# Changing a minibinder against a bacterial DUF4911 protein

The target was a DUF4911 domain-containing protein from bacteria.

Target sequence: MVTYELVIDEPDIWFVQSVLDTADHICMVDKTTMAGPKGHMKVMLSEEAEEDFVYLVKKLWQSSSFTYGRI

Starting binder: SDEPGETPEERKERKKLIHQLRNQLMALIVFVDLLKLEKAGKRFKGISKHIKIHLKEHKRLLKERKAKAKSKEAKELVKQVEGQIKKAEALL

Folding the sequences together gives this model.
């Protein structure tokens, strides 16, 4: 089990959440906490799904600027 | 940009609606891409089942938001969202 953290501008959180929720067989959004204008979204996934998750995140980058990393 | 004669409250609601519609559009563009990948057998096997459920919610939200769309920008976004929903449905 691996965990990623995405740091997302508040206005874009719903967009990212909406897409990741469709992929609930790849990942699960655990928690999003606000720090000023940024949301810190924790996403849990299996190691086997990590490649598909990174591909999905790169698709999201076409429409939103956020950072992400394994924690 | 602000609309002439708009109160601060009306401006806030208009910008909120524009943002909501833009977020729908962006999510739907991704849904279409994922469906194309699945249909081509490349990635995300089974994602169409999940996207179908979320499309129902997008359609419900769009109906509510379309009724509120007064500005030219919001109306244009409604049309774009409708277009992406049709594209996604054609791929299901």
């Amino acid at each position: 089990m691996v965990t990623y953290e995405l740091v997302i501008d508040e206005p874009d959180i719903w967009f990212v959440q909406s897409v990741l929720d469709t992929a609930d067989h790849i990942c699960m959004v655990d928690k999003t906490t606000m720090a000023g204008p940024k949301g810190h979204m924790k996403v849990m996934l299996s190691e086997e799904a990590e490649e598909d998750f990174v591909y999905l995140v790169k698709k999201l980058w076409q429409s939103s600027s956020f950072t992400y990393g394994r924690i | 940009s602000d609309e002439p004669g708009e109160t601060p409250e009306e401006r806030k609601e208009r910008k909120k609606l524009i943002h909501q519609l833009r977020n729908q559009l962006m999510a739907l563009i991704v849904f279409v891409d994922l469906l194309k990948l699945e249909k081509a057998g490349k990635r995300f096997k089974g994602i169409s089942k999940h996207i179908k459920i979320h499309l129902k919610e997008h359609k419900r939200l769009l109906k509510e938001r379309k009724a509120k769309a007064k500005s030219k920008e919001a109306k244009e976004l409604v049309k774009q969202v409708e277009g992406q929903i049709k594209k996604a449905e054609a791929l299901l």

All structures and binding changes described here were computed predictions, not measurements.

## 1. N23L/L37E

After N23L/L37E, the binder was predicted to hold the target about as tightly as the starting design, which remained the best so far. In the binder's first helix, Asn23 had hydrogen-bonded to the backbone of target Pro11 and lain against Trp14 and Phe15. Leucine kept only the Trp14 contact, and binder Leu61 lost touch with that ring. Glu37 retained leucine's contact with target Tyr55, adding a hydrogen bond to it and a salt bridge to Lys59. A loss and a gain may have cancelled, but neither change was tested alone.

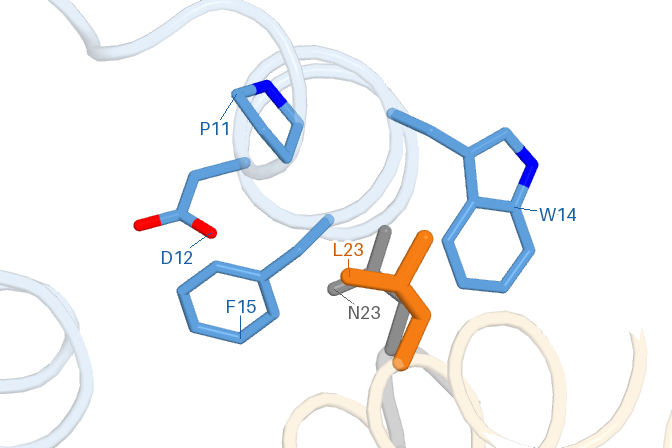
N23L near target Pro11, Asp12, Trp14 and Phe15, with the old side chain gray, the new one orange and target residues blue. Only one of the repeated predictions is pictured each time, with dashes for its possible hydrogen bonds; a bond that most other predictions lack is treated as absent in the text.

## 2. F31S

With F31S in place, the binder matched the starting design in predicted binding, and the change was not kept. Phe31, in the first helix, had rested on target Val19 and Thr22, whereas the small serine made no lasting contact. The ring apparently contributed little overall.

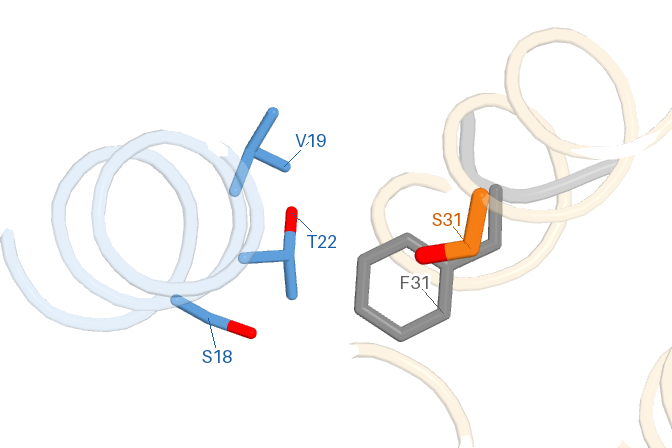
F31S beside target Ser18, Val19 and Thr22.

## 3. N23Y

N23Y lowered the predicted affinity relative to the starting design. The mutant could not be placed reliably on the target, so its contacts were unknown. A bulky tyrosine plausibly could neither fit beside target Trp14 and Phe15 nor reproduce asparagine's hydrogen bond to the Pro11 backbone.

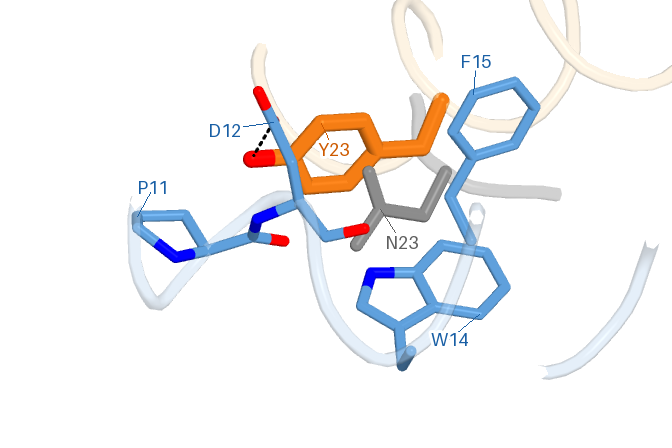
N23Y with target Pro11, Asp12, Trp14 and Phe15.

## 4. R43W

After R43W, the modelled grip was looser than the starting design's. Arg43, in the loop between the binder's first two helices, had formed salt bridges with target Glu51 and Asp52 while leaning on Tyr55. The mutant's position on the target was uncertain, but losing a positive charge beside these acids was a likely cause.

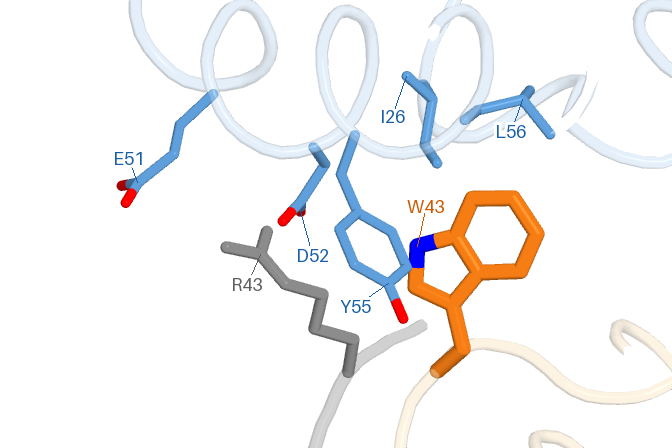
R43W among target Ile26, Glu51, Asp52, Tyr55 and Leu56.

## 5. H58F

With H58F, the binder was predicted to underperform the starting design. His58, in the second helix, had sat against target Trp14. Phenylalanine might seem a natural partner for tryptophan, yet no dependable arrangement of the complex emerged. Histidine's smaller size or polarity may have mattered, though the contacts did not establish why.

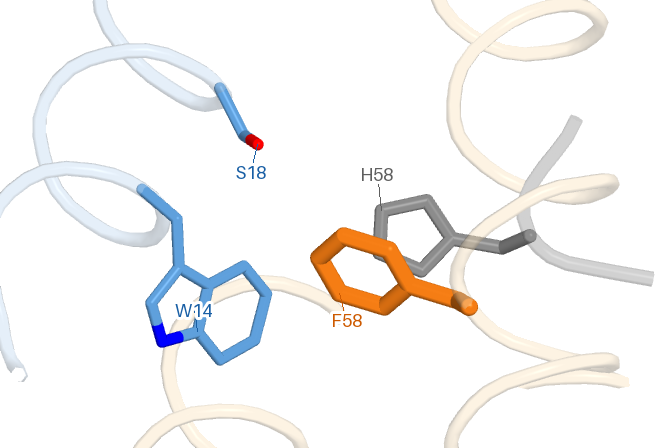
H58F near target Trp14 and Ser18.

## 6. R43L

R43L reduced the computed affinity below that of the starting design, again leaving the binder's placement unclear. Leucine offered a greasy surface for target Tyr55 but no charge for Glu51 and Asp52. That both an aromatic and an aliphatic replacement fared worse suggested that arginine's salt bridges mattered.

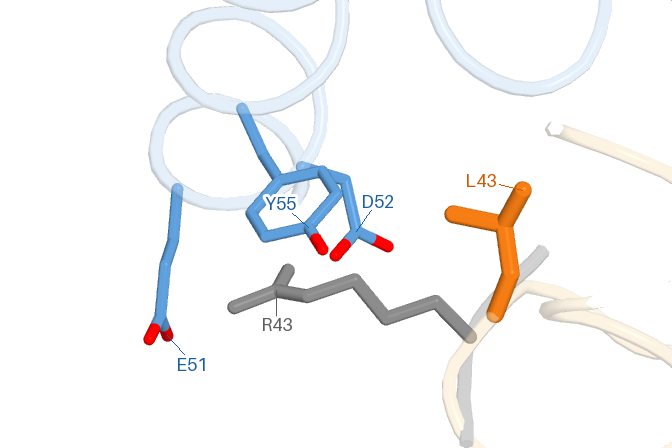
R43L, laid onto the earlier design's pose, with target Glu51, Asp52 and Tyr55.

## 7. H54K

After H54K, the binder was expected to hold on more tightly than the starting design, and this mutant became the best design so far. His54, in the second helix, had touched target Asp21 and Thr22. Lysine preserved that contact and added a salt bridge to Asp21. Histidine is mostly uncharged at neutral pH, so a full positive charge probably suited this acidic patch better.

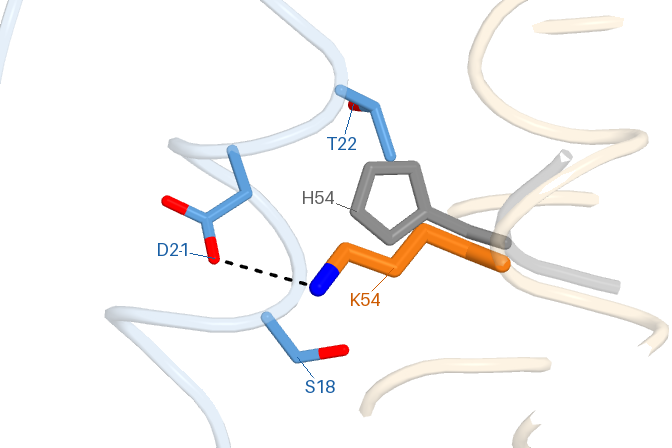
H54K beside target Ser18, Asp21 and Thr22.

## 8. D33P

With D33P, predicted binding fell short of the best design so far, the H54K mutant. Asp33 had only grazed target Lys59 and Gln62, yet its replacement left the complex poorly defined. Proline lacks a backbone amide hydrogen and tends to kink helices, so it may have distorted the first helix, which carried much of the interface.

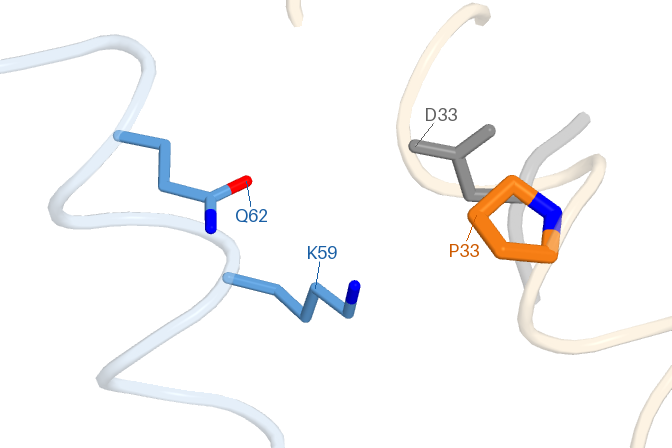
D33P near target Lys59 and Gln62.

## 9. H19N

H19N raised the predicted affinity greatly and joined H54K in the best design so far. In the first helix, asparagine did what histidine had done, touching target Pro11 and hydrogen-bonding to its backbone. The differences lay elsewhere: binder Arg22 gained a salt bridge to target Asp12, and binder Asn23 a hydrogen bond to the Phe15 backbone, while Lys54 lost its close packing with Asp21. The smaller side chain may have let its neighbors settle more closely on the target.

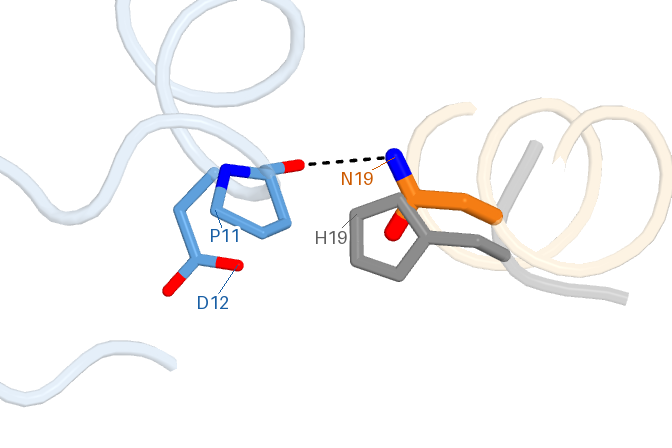
H19N with target Pro11 and Asp12.

## 10. L37F

After L37F, the binder was predicted to hold on more loosely than the best design so far. Phenylalanine kept leucine's contact with target Tyr55 and also reached Lys59, but binder Ile51 came away from target Thr22. The larger ring may have nudged the binder out of position, so touching more residues locally was no guarantee of improvement.

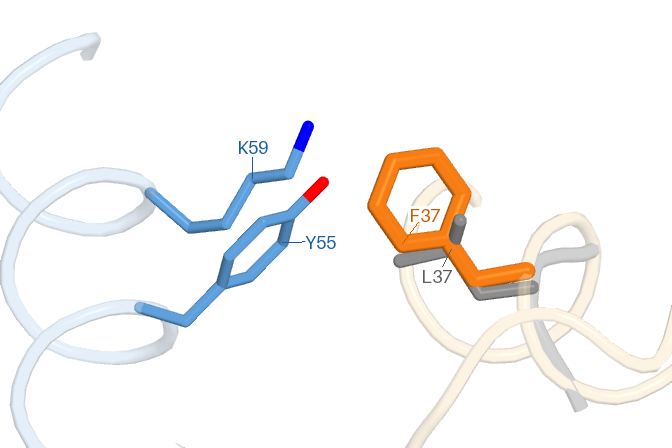
L37F beside target Tyr55 and Lys59.

## 11. N19Y

With N19Y, the binder fell far behind the best design so far in predicted binding. Tyrosine gave up asparagine's packing and hydrogen bond at target Pro11 and found no stable partner. Binder Asn23 also lost its bond to the target's Phe15 backbone. The order of asparagine, then histidine, then tyrosine suggested that this position needed a compact hydrogen-bond donor.

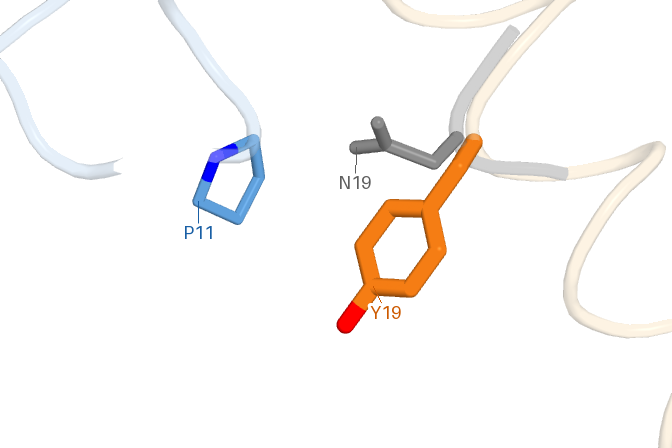
N19Y near target Pro11.

## 12. R22V

R22V sent the computed affinity far below that of the best design so far. Short, uncharged valine could not replace this first-helix arginine's salt bridge to target Asp12 and did not consistently reach the target. Binder Asn19 lost its hydrogen bond to Pro11 too, although Lys54 regained its packing with Asp21. Binder residues 19 and 22 seemed to support each other's contacts.

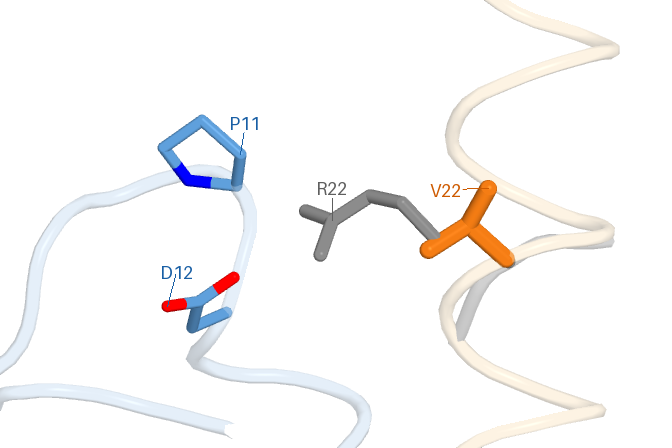
R22V with target Pro11 and Asp12.

## 13. L37D/H50R

After L37D/H50R, the modelled hold was tighter than that of the best design so far, and both changes were carried forward. Like the earlier glutamate, Asp37 stayed against target Tyr55, hydrogen-bonded to it and formed a salt bridge with Lys59. In the second helix, Arg50 kept histidine's contact with target Thr22 and turned a hydrogen bond with Asp24 into a salt bridge.

Binder Val30 and Asp33 also moved against Lys59. Meanwhile, binder Phe44 parted from target Leu56, Ile51 left Thr22, and Lys54 lost its bridge to Asp21. Each new side chain met an opposite charge, a plausible source of the gain, but their separate contributions were unknown.

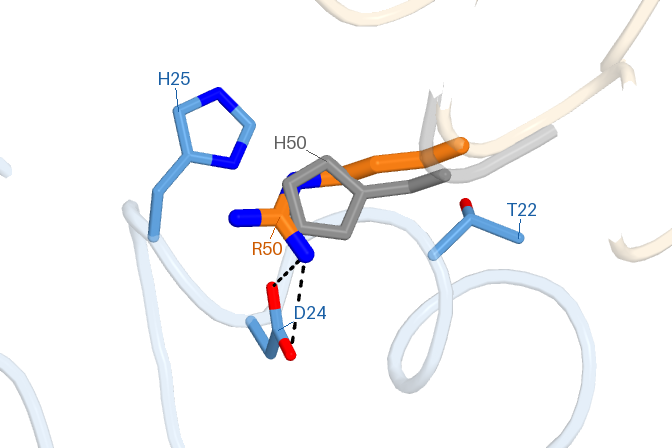
H50R beside target Thr22, Asp24 and His25.

## 14. F31L

With F31L, the binder was predicted to outperform the best design so far and took its place. Leucine kept the contact with target Thr22 but not Val19. In the binder's loop, Arg43 closed against target Glu51, Phe44 returned to Leu56, and the Lys45 backbone hydrogen-bonded to His25. Binder Asp37 let go of Tyr55. Since serine had been neutral here in an earlier design, leucine may have offered a useful compromise, retaining some packing while letting the loop settle.

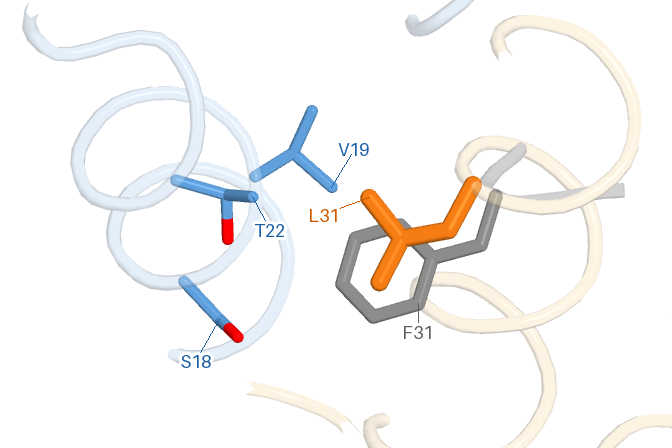
F31L with target Ser18, Val19 and Thr22.

## 15. A27S

A27S left the predicted affinity about level with the best design so far and was not kept. Ala27, in the first helix, had only brushed target Trp14, Phe15, Ser18 and Val19. Serine added a hydrogen bond to Ser18, which perhaps just repaid the cost of taking its hydroxyl out of water.

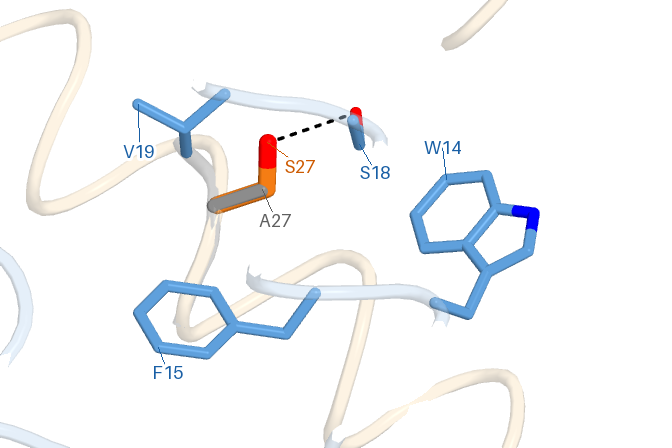
A27S among target Trp14, Phe15, Ser18 and Val19.

## 16. K45Y

After K45Y, the binder was expected to hold on about as tightly as the best design so far, which stayed unchanged. Lysine and tyrosine made the same hydrogen bond to target His25 through the binder's loop backbone, which probably explained why the side chain mattered little.

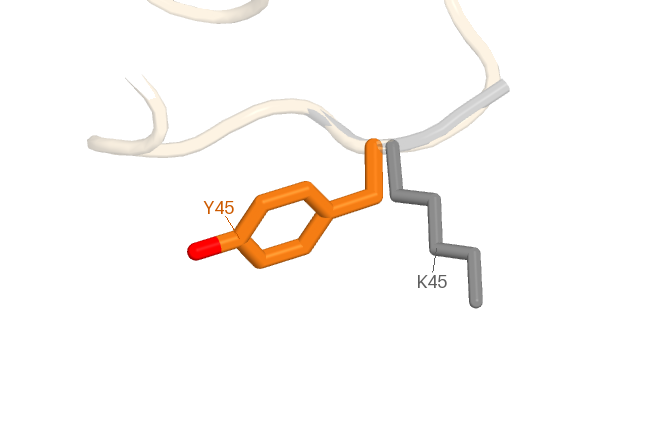
K45Y, with no target residue close enough to be drawn.

## The best design and what the target favored

The best design overall carried H19N/F31L/L37D/H50R/H54K. It was predicted to bind far better than the start, with a confidently modelled interface.

Final binder: SDEPGETPEERKERKKLINQLRNQLMALIVLVDLLKDEKAGKRFKGISKRIKIKLKEHKRLLKERKAKAKSKEAKELVKQVEGQIKKAEALL

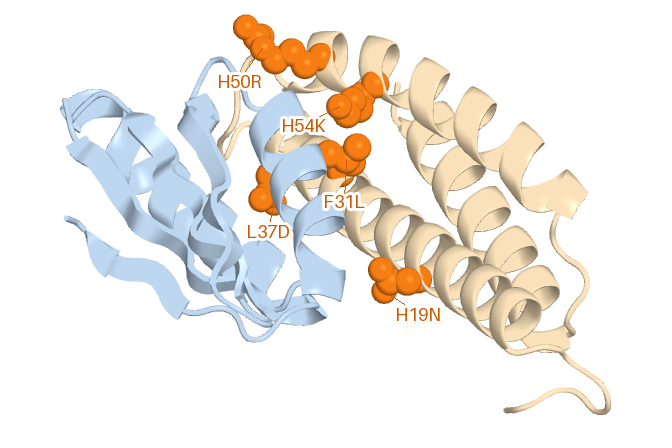
The whole final complex, with the target pale blue, the binder pale orange and side chains that differ from the start shown as orange spheres.

The predictions favored compact hydrogen-bond donors at binder positions 19 and 23, where asparagines reached the backbone of target Pro11 and, from position 23, Phe15. They also favored arginine at 22 for target Asp12 and at 43 for Glu51 and Asp52. Arg50 opposite target Asp24 and Asp37 opposite Lys59 extended this charge matching, though they were tested only together. Lysine at 54 helped when introduced, but its salt bridge did not survive into the final complex.

Nonpolar contacts filled out the modelled interface. Binder Met26 and Val30 covered target Phe15, Leu34 and Phe44 met Leu56, and Ile47 lay by Thr22 and His25, although none of these positions was varied. Binder Gln24, His58 and Leu61 flanked target Trp14. Position 31 favored a medium-sized leucine, while 27 accepted alanine or serine and 45 lysine or tyrosine.

The predictions argued against tyrosine at 19 or 23, phenylalanine at 37 or 58, hydrophobic replacements for the arginines at 22 and 43, and proline at 33 within the first helix. Overall, they favored well-placed charges and side chains of modest bulk over additional aromatic surface.